The target is signal peptidase I from Geoalkalibacter subterraneus.

Target sequence: MPYTLFVIDKKDTSVALGDFVAFYADERTRPWFEPGTLMIKEVRATAGDRIRIEKGQMFINDAEVDYGRIDPEVVSKIEEKKKVTPSFDREMVLEEMRFWVMGNQPRTFDSRYWGPISSEQIVGQAYPLF

Starting antibody Fv, numbered sequentially along each chain: VH: DVQLQESGPSLVKPSQTLSLTCSVTGDSITRNAWSWIRKFPGNRLEYMGYVTYRGRTRYNPSLKSRISITRDTSKNQYYLDLNSVTTEDTATYYCANFGLQYWGQGTLVTVSA VL: DIVLTQSPATLSVTPGNSVSLSCRASQSVDGPRHWYQQKSHESPRLLIKYVAVRESGIPSRFRGRGRGTRFRLSINSVETEDFGMYFCQQSDDHLKTFGGGTKLEIK

Predicted complex (target, then binder):
Amino acid sequence: MPYTLFVIDKKDTSVALGDFVAFYADERTRPWFEPGTLMIKEVRATAGDRIRIEKGQMFINDAEVDYGRIDPEVVSKIEEKKKVTPSFDREMVLEEMRFWVMGNQPRTFDSRYWGPISSEQIVGQAYPLF
Amino acid sequence: DVQLQESGPSLVKPSQTLSLTCSVTGDSITRNAWSWIRKFPGNRLEYMGYVTYRGRTRYNPSLKSRISITRDTSKNQYYLDLNSVTTEDTATYYCANFGLQYWGQGTLVTVSA
Amino acid sequence: DIVLTQSPATLSVTPGNSVSLSCRASQSVDGPRHWYQQKSHESPRLLIKYVAVRESGIPSRFRGRGRGTRFRLSINSVETEDFGMYFCQQSDDHLKTFGGGTKLEIK
């Protein structure tokens, strides 16, 4: 995630494709982030969208995604801490109340590694300051 | 701010359907998902299920085909129907948002002959 | 199904003393985990969200921590308004579950 300042609108918890959302991390980000850590990511998929990760490349509705590769250095760090070789290959259709969130850099720690967030984790829409 | 208020009968006979209404003010029910929870005598809480902003539902498996959660977006209300009740369904019933941050006041429903 | 087991069931304490409430999950929980307070004739009130984040307006004497299958709620220097029921809750798969509760009462 680039280091951009954001304003969070806590009164606007609506979520649309392409929005930046602020949300609380849950247990899936341990040990790198504690549950309750505030994160901001872009919504790249919503309910009904099909997520497929195949041979380390992510597709949303059969289209390749920018920064959609599983990053080898992130995988290496997960292997080190969890003592297993993870697999991120998957195919799923997002259910309601689930959102696929991503950063805009190859090594962003996002839904590629820990899956979708729940709508209950959302604090509000985030707006970049430029 | 969001407020929730339960309404419905306080006494229901066994084998009948328990029907409750949750009235929501301060936000549109189409912008969130909404829950029903109940508290039994003895202070046990049970999450019953939810309805999404698109009207889809998901229910606690222990309630299976007995439960129905519906909504009326024009009235900004959502509803609980629990069929074939027994005395074991006696509880205080709460409506709440999906994240369980905002709760109604609760309504005690007694199931008795 | 994830079962949350709270202990103790009842905790008797003199105001001013500190207490700790335990919640154990039957398996590791990946999703949100929270603590609720419920006083007589009131609705549940969210105290601690995401294991350790206090809800707005919650006094700093309430603290949460934990990971894996266990999480705890601590109350430092219990005040008379703190007496009531305490429930842990988890949301691993959107179908939420609650612990059986701990009653905090005056000794």

All structures and effects on binding described here are computed predictions, not measurements.

The VH Thr52 to Ser mutation is predicted to help binding. In CDR-H2, serine keeps threonine's hydrogen bond to target Glu96 and its contacts with target Glu96 and Met97. Elsewhere, VH Tyr50 meets target Met97 and new hydrogen bonds reach target Thr13 and Glu120, while VH Arg54 and VL His94 lose contacts. Dropping the methyl group may let the interface settle differently. This mutant becomes the working design.

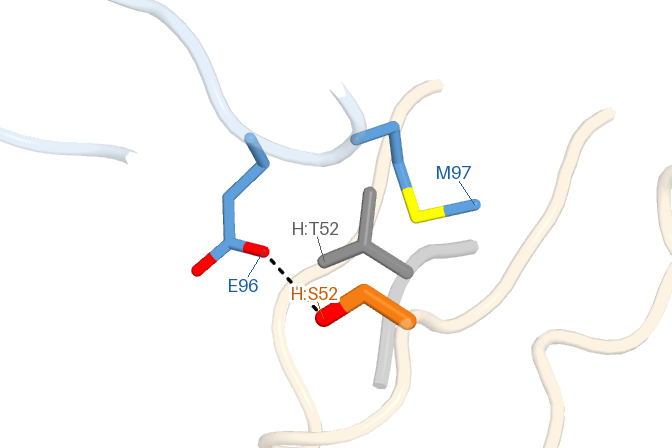
VH Thr52 to Ser, with the old side chain in gray, the new one in orange, and target Glu96 and Met97 in blue. Throughout, dashed lines are the polar contacts of just the one model drawn; a bond that most other predictions lack is treated as absent in the text.

Once VH Arg56 to Tyr and VL Ser91 to Tyr are in place, the Fv is expected to bind far more loosely. The CDR-H2 arginine normally rests against target Glu96, and the CDR-L3 serine hydrogen-bonds to target Glu120. The mutant cannot be placed reliably on the target. Bulky rings may fit poorly beside these glutamates, but neither mutation can be blamed alone, and both are dropped.

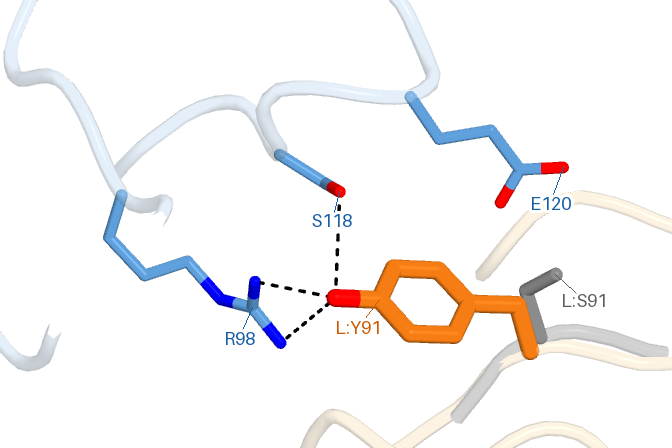
VL Ser91 to Tyr, with target Arg98, Ser118 and Glu120.

Against the working design, VH Arg31 to Thr likely ties on predicted binding. This CDR-H1 position loses its salt bridge to target Asp12 but keeps the hydrogen bond from its backbone to target Thr13, which suggests that the charge pair adds little. VH Arg31 stays.

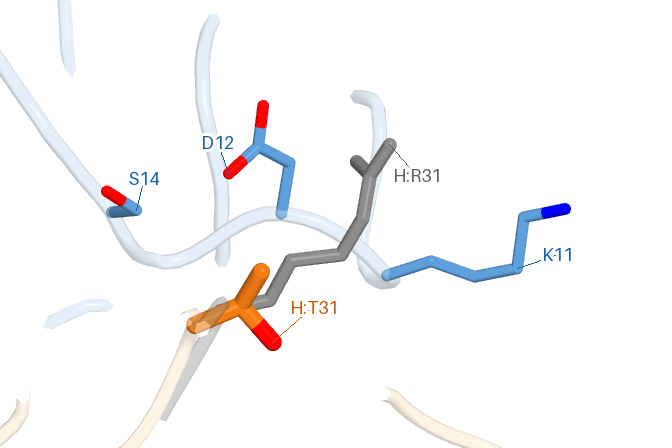
VH Arg31 to Thr, with target Lys11, Asp12 and Ser14.

If VL Asp30 to Gly is applied, binding is predicted to stay flat. Glycine gives up the CDR-L1 contact with target Arg28 but preserves the backbone-to-backbone hydrogen bond with target Glu27, which needs no side chain. VL Val51 also picks up target Pro35. The mutation is not kept.

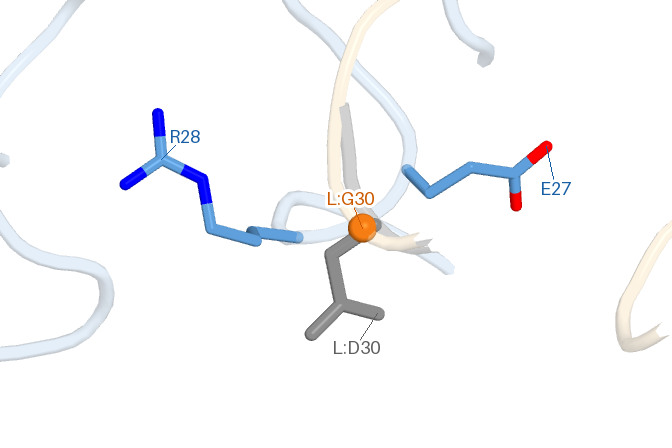
VL Asp30 to Gly, with target Glu27 and Arg28.

In the presence of VH Asn32 to Trp and VH Gly99 to Asn, modelled binding appears diminished. Tryptophan in CDR-H1 only grazes target Thr13, like the residue it replaces, while asparagine in CDR-H3 makes fuller contact with target Glu120 than glycine does. Despite some gains elsewhere, target Glu95 loses its salt bridge to VH Arg58 and its hydrogen bond to VL His94, which may account for the decline. Neither mutation is kept.

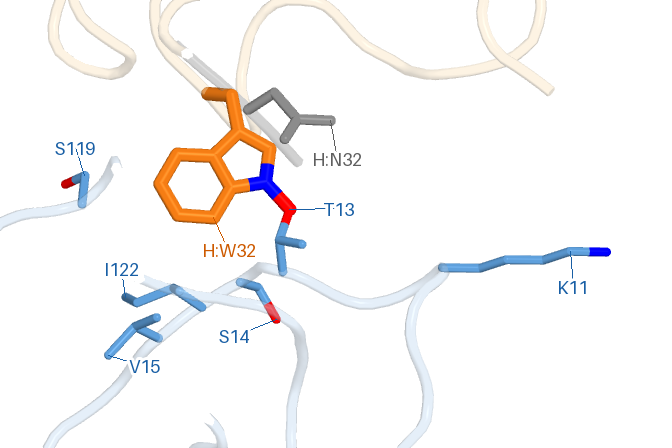
VH Asn32 to Trp, with target Lys11, Thr13, Ser14 and Ser119 among the surrounding residues.

The combination of VH Gly99 to Arg and VL Lys49 to Thr is predicted to hurt binding. Arginine lies against target Glu120 and hydrogen-bonds to its backbone, and the framework threonine retains lysine's contact with target Tyr24. However, the salt bridge from VH Arg58 to target Glu95 disappears again, as do hydrogen bonds from VL Asp30 to target Glu27 and VL His34 to target Glu120. A side chain at VH 99 may disturb the wider fit, though no mutant isolates that effect. The working design is unchanged.

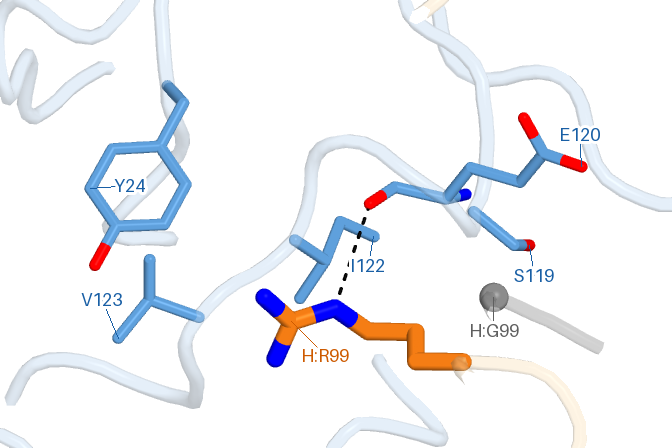
VH Gly99 to Arg, with target Tyr24, Ser119, Glu120, Ile122 and Val123.

Once VL Tyr50 to Trp is in place, the Fv is expected to bind more loosely. The CDR-L2 tyrosine touches target Tyr24, Pro35, Gly36 and Gln121 and hydrogen-bonds to the backbone of target Glu120. Tryptophan loses that bond and trades target Pro35 and Gly36 for contacts with Asp26 and Glu120. VL Pro32 and His34 also let go of target Glu120, so the larger ring may crowd its neighbours. Tyrosine stays.

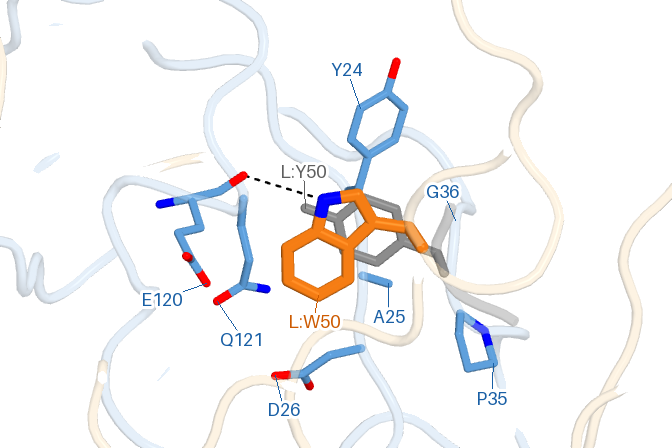
VL Tyr50 to Trp, with target Tyr24, Asp26, Pro35, Gly36, Glu120 and Gln121.

Against the working design, VH Ala33 to Gly likely wins on predicted binding. Alanine in CDR-H1 sits against target Met97, which glycine hardly reaches. In exchange, VH Tyr53 meets target Phe99, and VH Arg54 contacts target Glu96 and hydrogen-bonds to the backbone of target Ala47. The extra room or flexibility plausibly lets CDR-H2 approach more closely. VH Gly33 joins the working design.

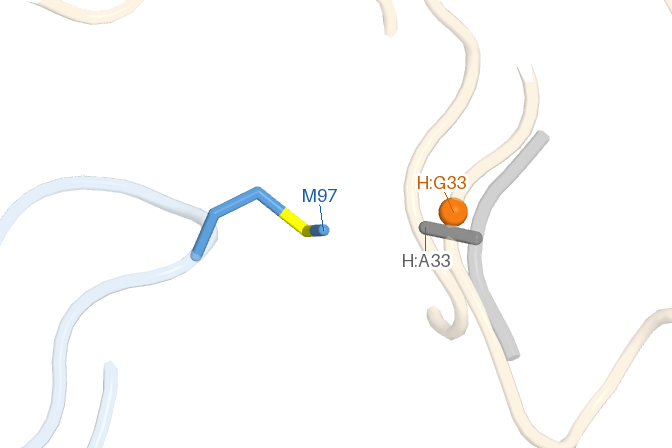
VH Ala33 to Gly, with target Met97.

If VL Lys49 to Phe is applied, binding is predicted to fall sharply. In the current working design, this lysine both touches and hydrogen-bonds to target Tyr24, and phenylalanine keeps only the touch. Farther away, VL His94 shifts from target Glu95 to Met97 and Ser118. The site may prefer a flexible, charged side chain, but the contacts do not fully explain so large a drop. Lysine stays.

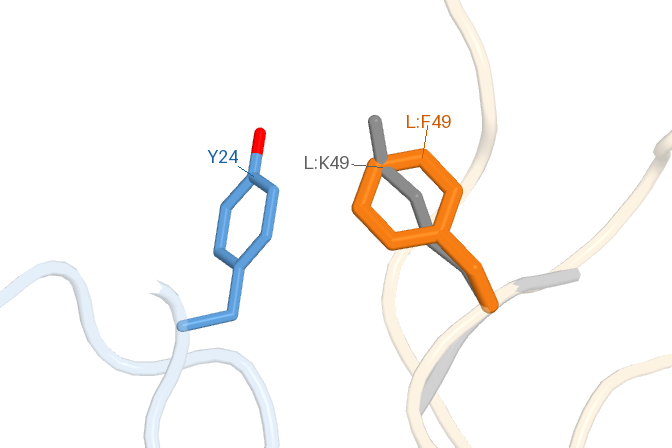
VL Lys49 to Phe, with target Tyr24.

In the presence of VL Asp30 to Leu and VL His94 to Asn, modelled binding appears enhanced. Leucine keeps aspartate's contacts with target Glu27 and Arg28. In CDR-L3, histidine leans on target Glu95, Glu96 and Arg98 but hydrogen-bonds only to Glu95, whereas asparagine's compact amide, both donor and acceptor, also bonds to Arg98 and the Glu96 backbone. The backbone of VL Asp92 gains a bond to target Arg98, while VL Lys49 loses its bond to target Tyr24. The richer CDR-L3 network is a plausible cause, although the credit belongs to the pair. Both mutations are carried forward.

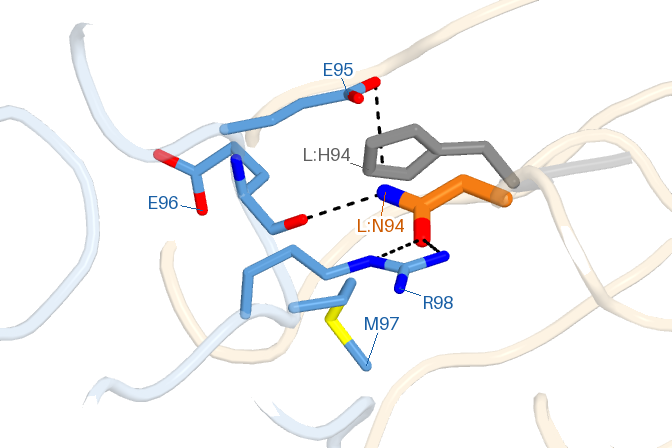
VL His94 to Asn, with target Glu95, Glu96, Met97 and Arg98.

The combination of VL Val29 to Gly and VL Asn94 to Gly is predicted to hurt binding severely. VL 29 loses its faint contact with target Glu27, and VL 94 loses all its hydrogen bonds to the target, merely brushing Arg98. Backbone bonds from VL Leu30 to target Glu27 and VL Asp92 to target Arg98 vanish too. Lost polar contacts and floppier loops may both contribute. Neither glycine is kept.

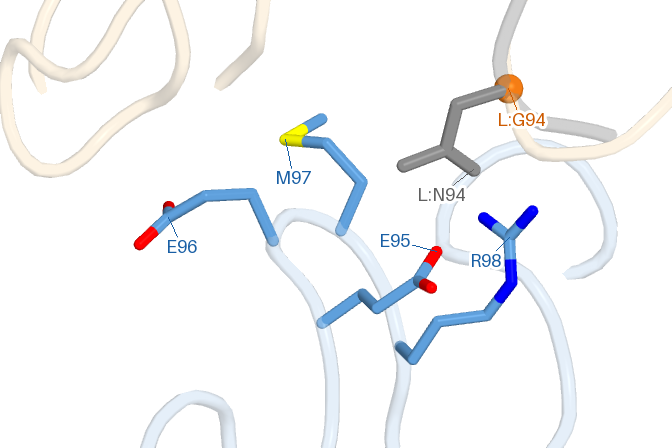
VL Asn94 to Gly, with target Glu95, Glu96, Met97 and Arg98.

Once VL Tyr50 to Leu and VL Val51 to Gly are in place, the Fv is expected to bind about as before. Leucine keeps target Tyr24 and adds Asp26 but gives up tyrosine's other contacts, and glycine no longer reaches target Pro35. New contacts from VL Val53 to target Tyr24 and VH Arg54 to target Ala47 may compensate. Tyrosine's hydrogen bond thus seems dispensable in this pairing. The working design is unchanged.

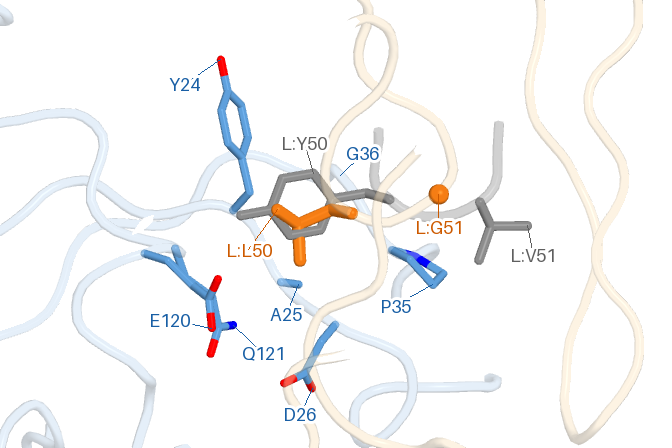
VL Tyr50 to Leu and VL Val51 to Gly, with target Tyr24, Asp26, Pro35, Gly36, Glu120 and Gln121.

Against the working design, VH Phe98 to His with VL Lys49 to Asp likely loses heavily on predicted binding. The CDR-H3 phenylalanine normally lies against target Met97 and Glu120, and the lysine against target Tyr24. No dependable binding geometry emerges for the mutant. A more polar ring beside methionine, a charge reversal facing an acidic surface, or both could be responsible. Both are dropped.

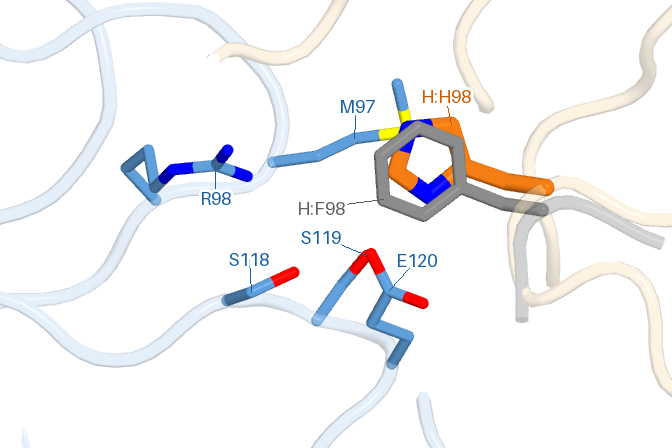
VH Phe98 to His, with target Met97, Arg98, Ser118, Ser119 and Glu120.

If VH Phe98 to Arg and VL Tyr50 to Met are applied, binding is predicted to drop steeply. Flexible chains replace the rings that meet target Met97 and Tyr24, and the modelled complex is too uncertain to assign new contacts. Since VL 50 can do without a ring in the leucine mutant, suspicion leans toward VH 98, without proof. Neither mutation is kept.

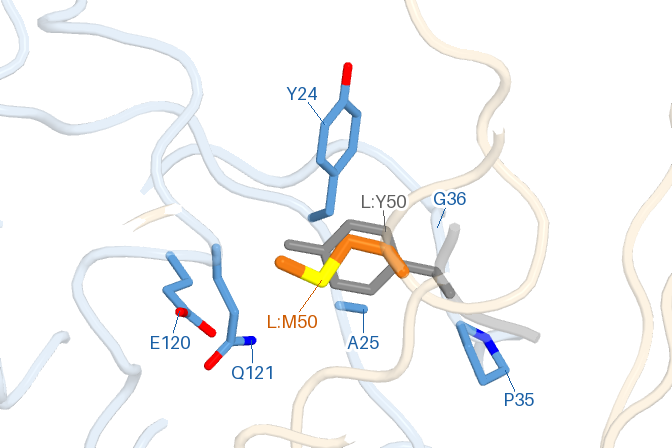
VL Tyr50 to Met, with target Tyr24, Ala25, Pro35, Gly36, Glu120 and Gln121.

The best design overall carries VH Thr52 to Ser, VH Ala33 to Gly, VL Asp30 to Leu and VL His94 to Asn. It is predicted to bind far better than the starting Fv, with a confidently modelled interface.

Final sequence: VH: DVQLQESGPSLVKPSQTLSLTCSVTGDSITRNGWSWIRKFPGNRLEYMGYVSYRGRTRYNPSLKSRISITRDTSKNQYYLDLNSVTTEDTATYYCANFGLQYWGQGTLVTVSA VL: DIVLTQSPATLSVTPGNSVSLSCRASQSVLGPRHWYQQKSHESPRLLIKYVAVRESGIPSRFRGRGRGTRFRLSINSVETEDFGMYFCQQSDDNLKTFGGGTKLEIK

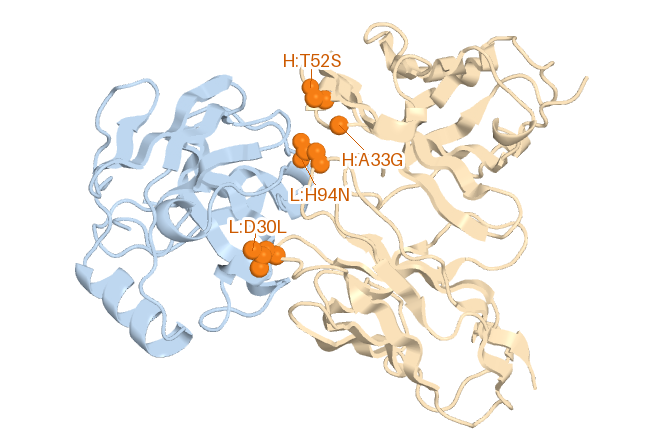
The final complex, with the target in pale blue, the Fv in pale orange and the mutated side chains as orange spheres.

The predictions favor a binder that holds the target's Glu95 to Arg98 stretch with polar groups: asparagine at VL 94, hydroxyls at VH Tyr50 and Ser52, and salt bridges from VH Arg54 and Arg58. Around target Met97, they favor small residues at VH 33 and 52 alongside the aromatic VH Tyr53 and Phe98. VL Ser91 supplies a hydroxyl for target Glu120, and lysine is the preferred residue among those tried at VL 49, beside target Tyr24. VH 31 and VL 30, which bond through their backbones, are more tolerant, and VL 50 accepts tyrosine or, with glycine next door, leucine.

The predictions argue against phenylalanine at VL 49 and tryptophan at VL 50. On the weaker evidence of paired mutations, they also discourage replacing VH Phe98 with a polar residue, enlarging VH Gly99, placing tyrosines at VH 56 and VL 91, and trimming VL 29 and 94 to glycine.